Designing a minibinder for an archaeal 4VR domain

The target is a 4-vinyl reductase (4VR) domain-containing protein from Archaea.

Target sequence: MKKKEKVEFSPEQGEIVVMGQRGVLLDIVSCCEKLDEMLGTGAEVVVHHMWYGYGCQLLKNLTEKIGDAEKGKVLEELAKINAEMGLGVLNFTIIGKKRPYVEITVKNPPFKKIKGSVKRCITSLWAGIFSEYFQKQMVCEESHYDQKTDTFTFTLRQT

Starting binder, 79 residues: SFLAAVLAGADPDALAEAAAQNLGDDGVMVAYLSSGIAVVAYRDDDDDDDDDDDDPDNVRVLTFKTARDAEDFVERNLP

Here is the predicted structure of the unmutated complex.
């Protein structure tokens, strides 16, 4: 039985569906640059809350679909969907059990320099995902882009 | 980092060394790859040296074809 693609494009219907939810293709770099111009450092707060909430909802929706007993599969599928949405190839390490710490590596991110609010489209998304996964508030602590390897790395920790 | 070593295809001794620096108090970490492969590093408490939290010789590394298999291992075999 073929698995449905997590991202489905139907141009005759004018539709993009991401995990059963209506989506839209946007040039996120341009959008975030405009927010940076308008709001200065406030843009990061707006982008954070938008993407954090989206990440929480993605985990909830996929968990309902797959079932709570398949928790590792939920994260694995969301990592694949990260690539299908164009956010780069994502891998991660969960360190510990009681106070989880996550190290995340994204190859070929949609931005090539960390600048302004655009990084929150990834760091806050996964903070939301892992917050819902652990049922604990998780935040991005560190981030770094390495041009030599085209790799964006960031960490999440419990508040 | 452990994740960087896993992605580079490092051998088990190099993976144990990378993990030993960052296992923390729980003595376990799991790397999840986009391919679906998962790699578990954990501190083996059966060694005779109780005080050496950072010794790579006390770290075991196992590779699993799926995240589910890795999580089953951790649930069944680690505290």

The site comprises the target's V89–I95 strand, the following loop, strand residues E103 and T105, and a helix spanning K71–K80. All structures and binding effects here come from computation, not experiment.

1. Problem: How should the mutant with L3->A, V30->L and S34->A rank against the starting binder? Solution: Far below it in predicted binding. Binder L3 lies against target N91, F92 and E103, whereas alanine only grazes T93. Positions 30 and 34 keep their backbone hydrogen bonds, so the lost leucine is a plausible, though unisolated, cause.

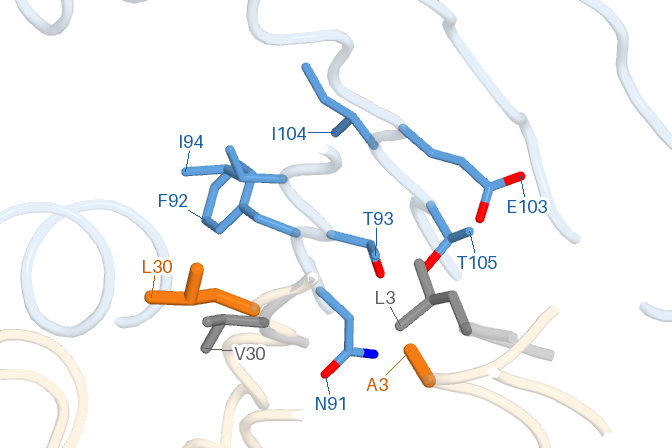
L3->A and V30->L near target N91–I94 and E103–T105, with old side chains gray, new ones orange and target residues blue. Only one of the repeated predictions is pictured each time, with dashes for its possible hydrogen bonds; only those that persist from model to model count as bonds in the text.

2. Problem: Imagine the running best with only M29->L. How would its affinity compare? Solution: Predicted affinity is lower. Both side chains cover target T93 and I95 from the binder's first strand. Neighboring contacts shift, but do not clearly explain the drop.

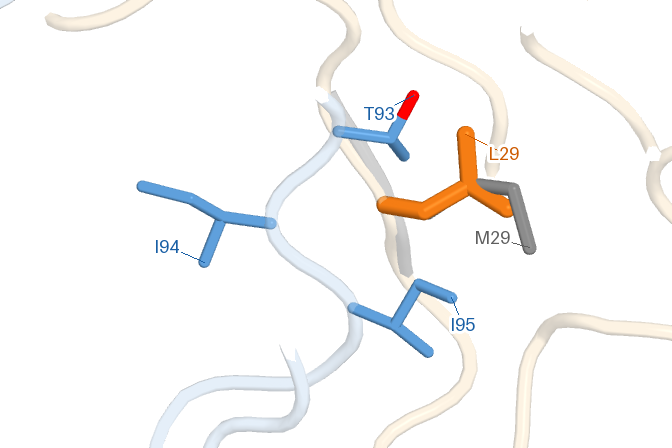
M29->L beside target T93, I94 and I95.

3. Problem: What happens when the binder carries D26->F, A31->M and R68->K? Solution: Modelled binding deteriorates. Phenylalanine touches target I95 and G96 but cannot make the loop aspartate's hydrogen bonds to the K97 and K98 backbone. Binder M31 still meets T93, while K68 loses arginine's salt bridge to target E70. Either polar loss could contribute.

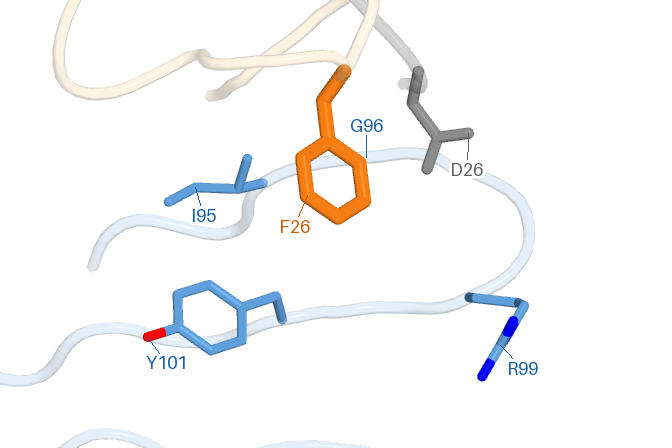
D26->F near target I95, G96, R99 and Y101, with the old binder laid onto the new pose.

4. Problem: Where does the mutant with L3->Q, V28->I and M29->L rank? Solution: Below the running best in predicted binding. Binder Q3 hydrogen-bonds to target T93 and T105 but leaves F92 and E103, and I28 loses contact with target K97. Since M29->L is unfavorable alone, the other mutations' effects remain uncertain.

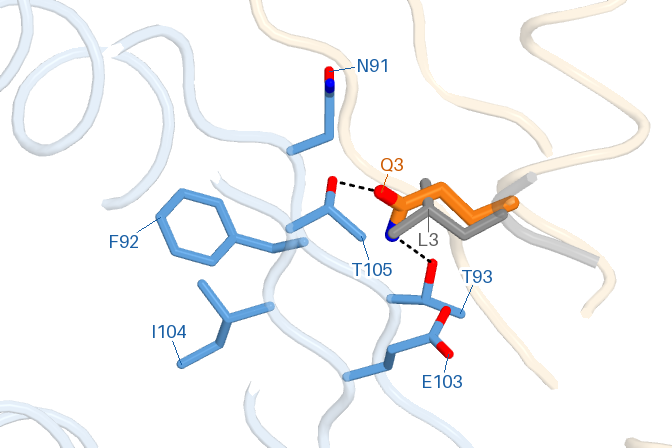
L3->Q among target N91–T93 and E103–T105.

5. Problem: Suppose only L7->F changes. How does affinity compare? Solution: It is predicted to be much lower. From the binder's first helix, leucine touches target N91 and T105. The ring trades T105 for K107, and binder S1 and L3 lose target E103, suggesting that its bulk displaces the helix.

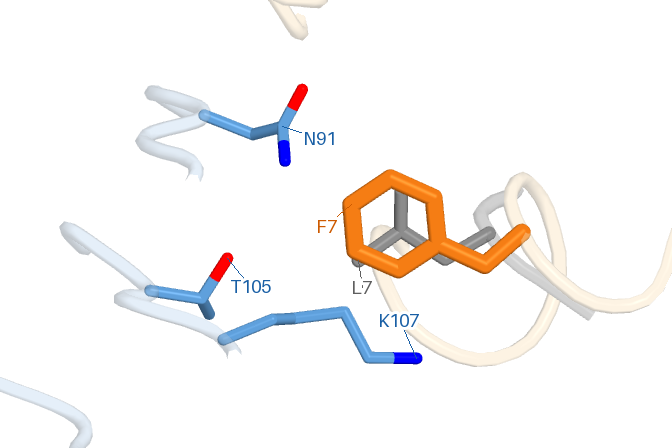
L7->F beside target N91, T105 and K107.

6. Problem: What do F2->H, S34->L and P79->L do to binding? Solution: Predicted binding deteriorates sharply. Originally, binder F2 brushes target T93, while the backbones of loop residues S34 and P79 bond to target N91 and K97. The mutant yields no reliable bound structure, leaving the cause unresolved.

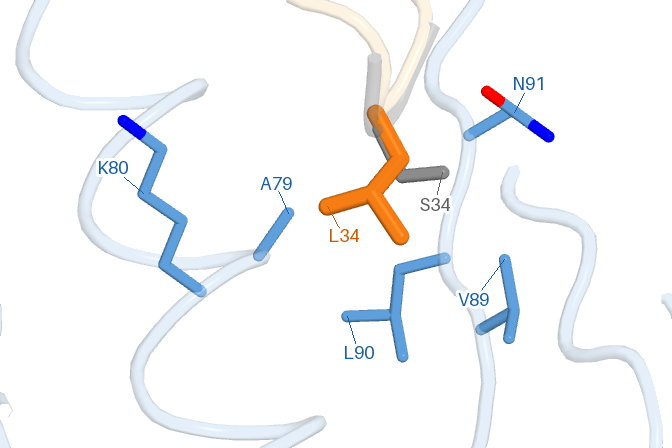
S34->L near target A79, K80 and V89–N91.

7. Problem: How should L33->N be ranked? Solution: Far below the running best in predicted binding. Leucine rests against target N91 from the binder's first strand, and with asparagine the complex cannot be placed reliably. Nonpolar bulk may support the interface or the binder's own fold here.

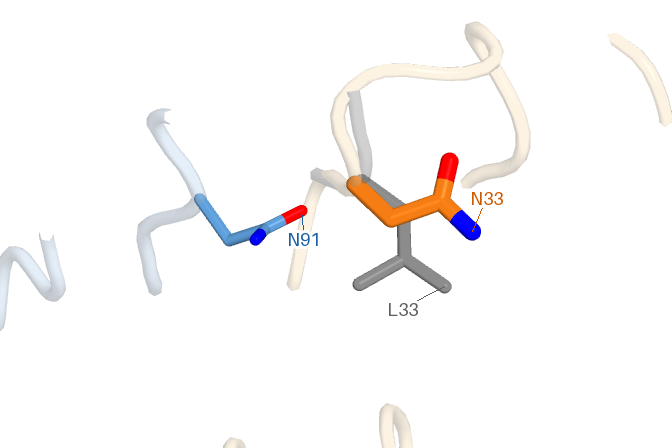
L33->N beside target N91.

8. Problem: Imagine V28->A alone. How would affinity compare? Solution: Computed affinity is much lower. Valine nestles against target G96 and K97, and its backbone pairs with G96. Alanine loses that pairing, and binder D26 loses its bond to target K98. Valine's branching, which favors strands, probably steadies this end.

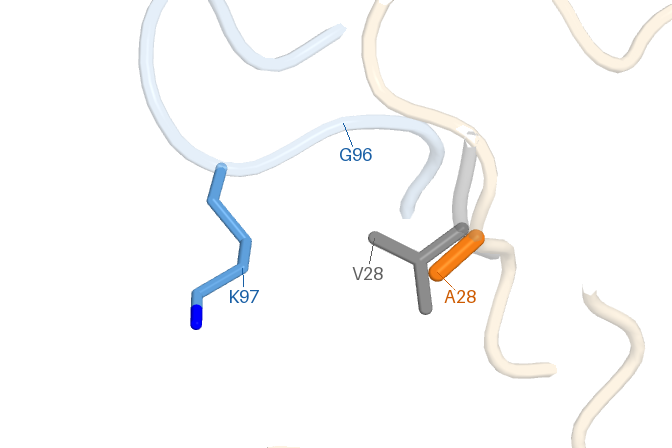
V28->A beside target G96 and K97.

9. Problem: What happens with A67->K? Solution: Modelled binding deteriorates. Alanine, in the binder's third helix, sits against target G72. Lysine reaches L75 and E76 without forming a salt bridge, so its charge may be costly to accommodate.

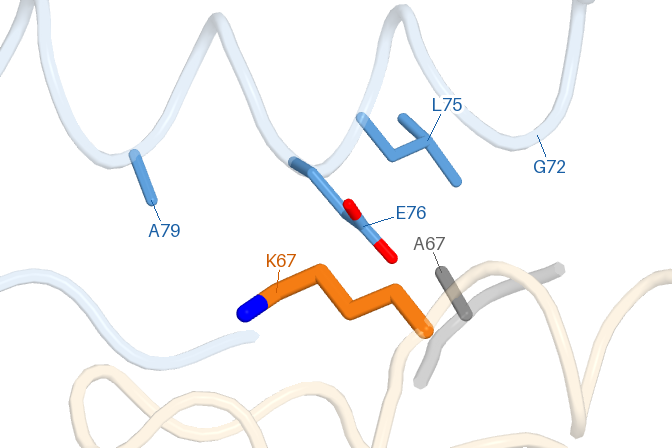
A67->K near target G72, L75, E76 and A79.

10. Problem: How should the mutant with N22->E, M29->L and R68->Q rank? Solution: Above the running best in predicted binding, and all three mutations carry forward. Binder Q68 replaces the salt bridge to target E70 with hydrogen bonds to the G72 and K73 backbone, and binder E71 settles against target G72 and L75. Closer helix contact may explain the gain, although no mutation can be credited individually. L29, unfavorable alone, still covers target T93 and I95, while binder E22 moves from asparagine's slight contact with I95 to near the like-charged target E103.

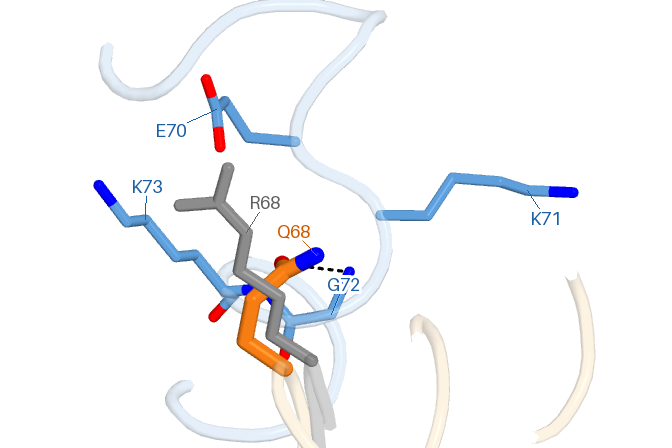
R68->Q beside target E70–K73.

11. Problem: Picture the new running best with G36->P. How would affinity compare? Solution: Predicted affinity is much lower, with no dependable bound structure. Glycine, in the binder's second strand, only skims target E76 and K80. Proline's rigid ring and missing amide hydrogen may distort that strand.

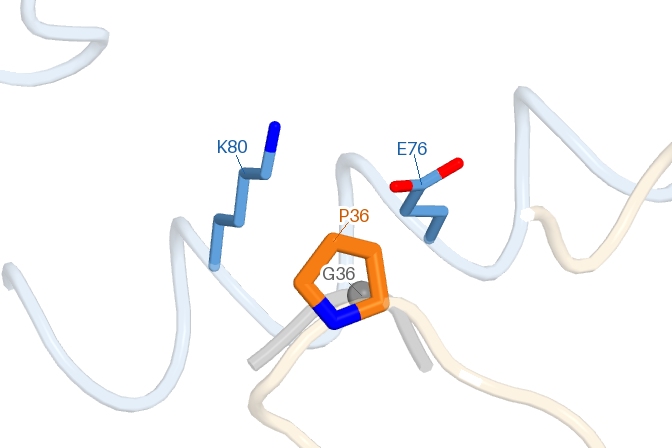
G36->P near target E76 and K80.

12. Problem: What happens when the binder carries A31->T? Solution: Predicted binding stays about level, and the mutation is not kept. Alanine, in the first strand, lightly touches target F92 and T93. Threonine adds a hydrogen bond to T93, but mixed contact changes elsewhere, including binder Y32 leaving target L75, may offset it.

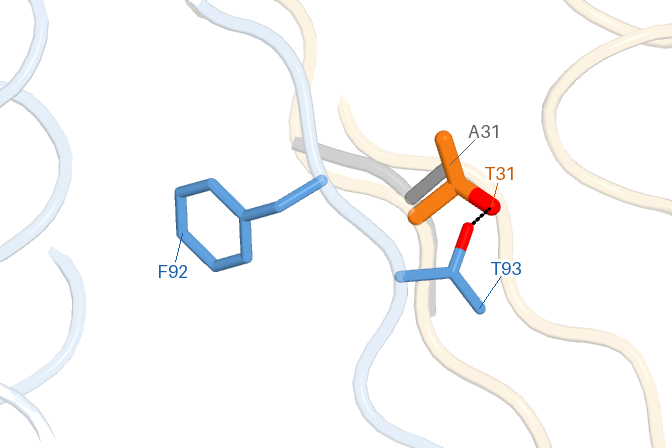
A31->T beside target F92 and T93.

13. Problem: Where does A31->S rank? Solution: Above the running best in predicted binding, and it carries forward. Serine also hydrogen-bonds to target T93, leaving other contacts intact. The hydroxyl appears useful here when it comes without threonine's extra methyl.

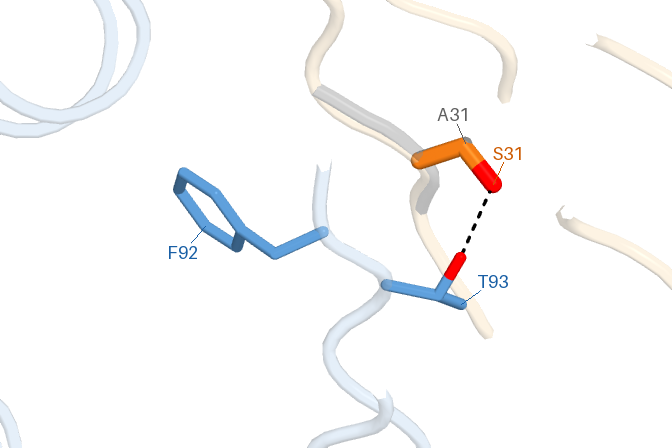
A31->S beside target F92 and T93.

14. Problem: Imagine L7->V, E22->M and D26->L together. How would affinity compare? Solution: Computed affinity is much lower. Binder M22 removes the like-charge pairing and touches target I95, but the shorter V7 loses target T105. Binder L26 gives up aspartate's bonds to the target's K97 and K98 backbone and makes no lasting contact. These losses probably outweigh any benefit.

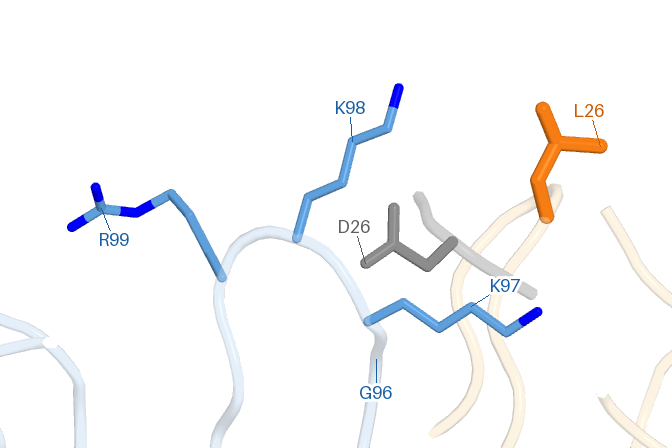
D26->L near target G96–R99.

15. Problem: What does L3->N do to binding? Solution: Modelled binding deteriorates sharply. Asparagine keeps leucine's partners and adds hydrogen bonds to target T93, T105 and the N91 backbone, while binder L29 loses T93. The new bonds may not repay the cost of stripping water from an amide.

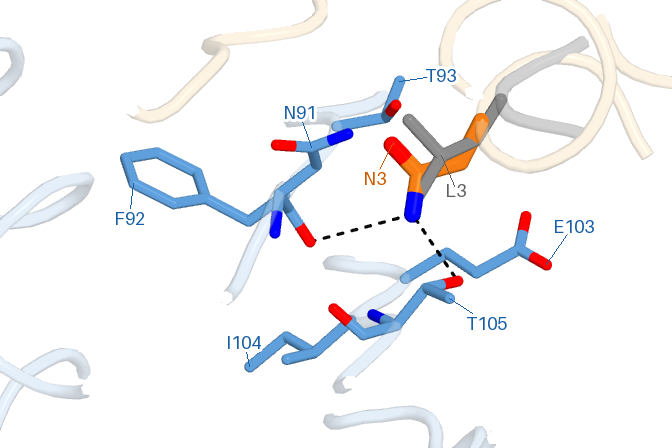
L3->N among target N91–T93 and E103–T105.

16. Problem: How should the mutant with D26->Q, S34->T and Q68->F rank? Solution: Far below the running best in predicted binding. Binder T34 adds contacts with target V89, L90 and N91. However, Q26 bonds to the target backbone at R99 instead of K97 and K98, and F68 touches target G72 without glutamine's hydrogen bonds. The lost backbone bonds are likely, though unisolated, causes.

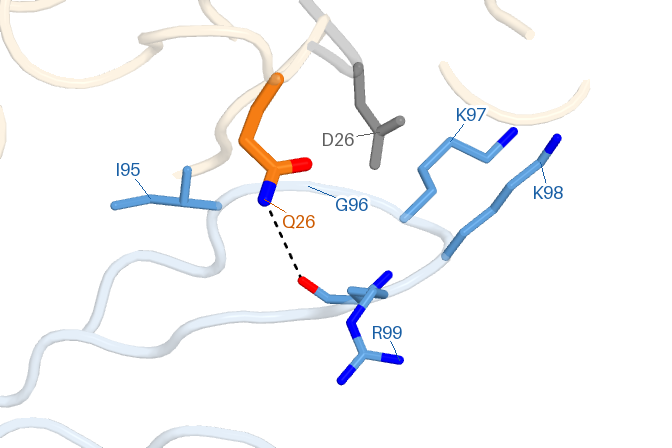
D26->Q beside target I95–R99.

The best design is mutant 13, carrying N22->E, M29->L, A31->S and R68->Q. Its interface is modelled with confidence, and its predicted binding is far better than the starting binder's.

Final sequence: SFLAAVLAGADPDALAEAAAQELGDDGVLVSYLSSGIAVVAYRDDDDDDDDDDDDPDNVRVLTFKTAQDAEDFVERNLP

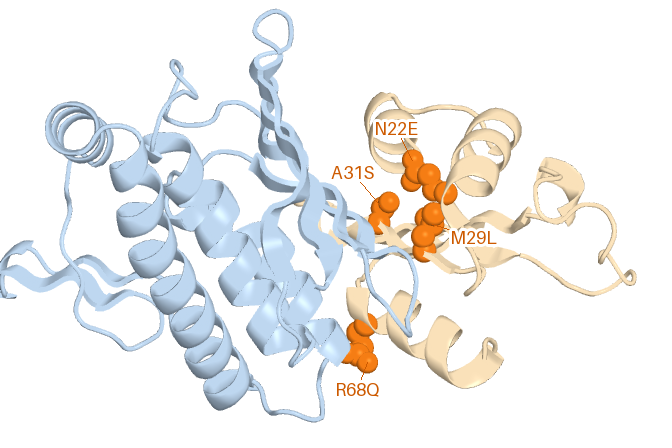
The final complex, with the target pale blue, the binder pale orange and side chains that differ from the start as orange spheres.

For this target, the predictions favor a binder strand whose V28, V30 and Y32 pair backbone to backbone with target G96, I94 and F92. Along it they favor branched valine at 28, small serine at 31 for target T93, and nonpolar leucine at 33. Binder leucines 3 and 7 suit the surface around target N91, E103 and T105. With support only from combined mutations, they also favor binder D26 and Q68 for bonding to the target's backbone at K97–K98 and G72–K73. They disfavor small or polar replacements at binder position 3, alanine at 28, asparagine at 33, phenylalanine at 7, proline at 36 and lysine at 67. Added hydrogen bonds look most promising where they preserve the surrounding fit.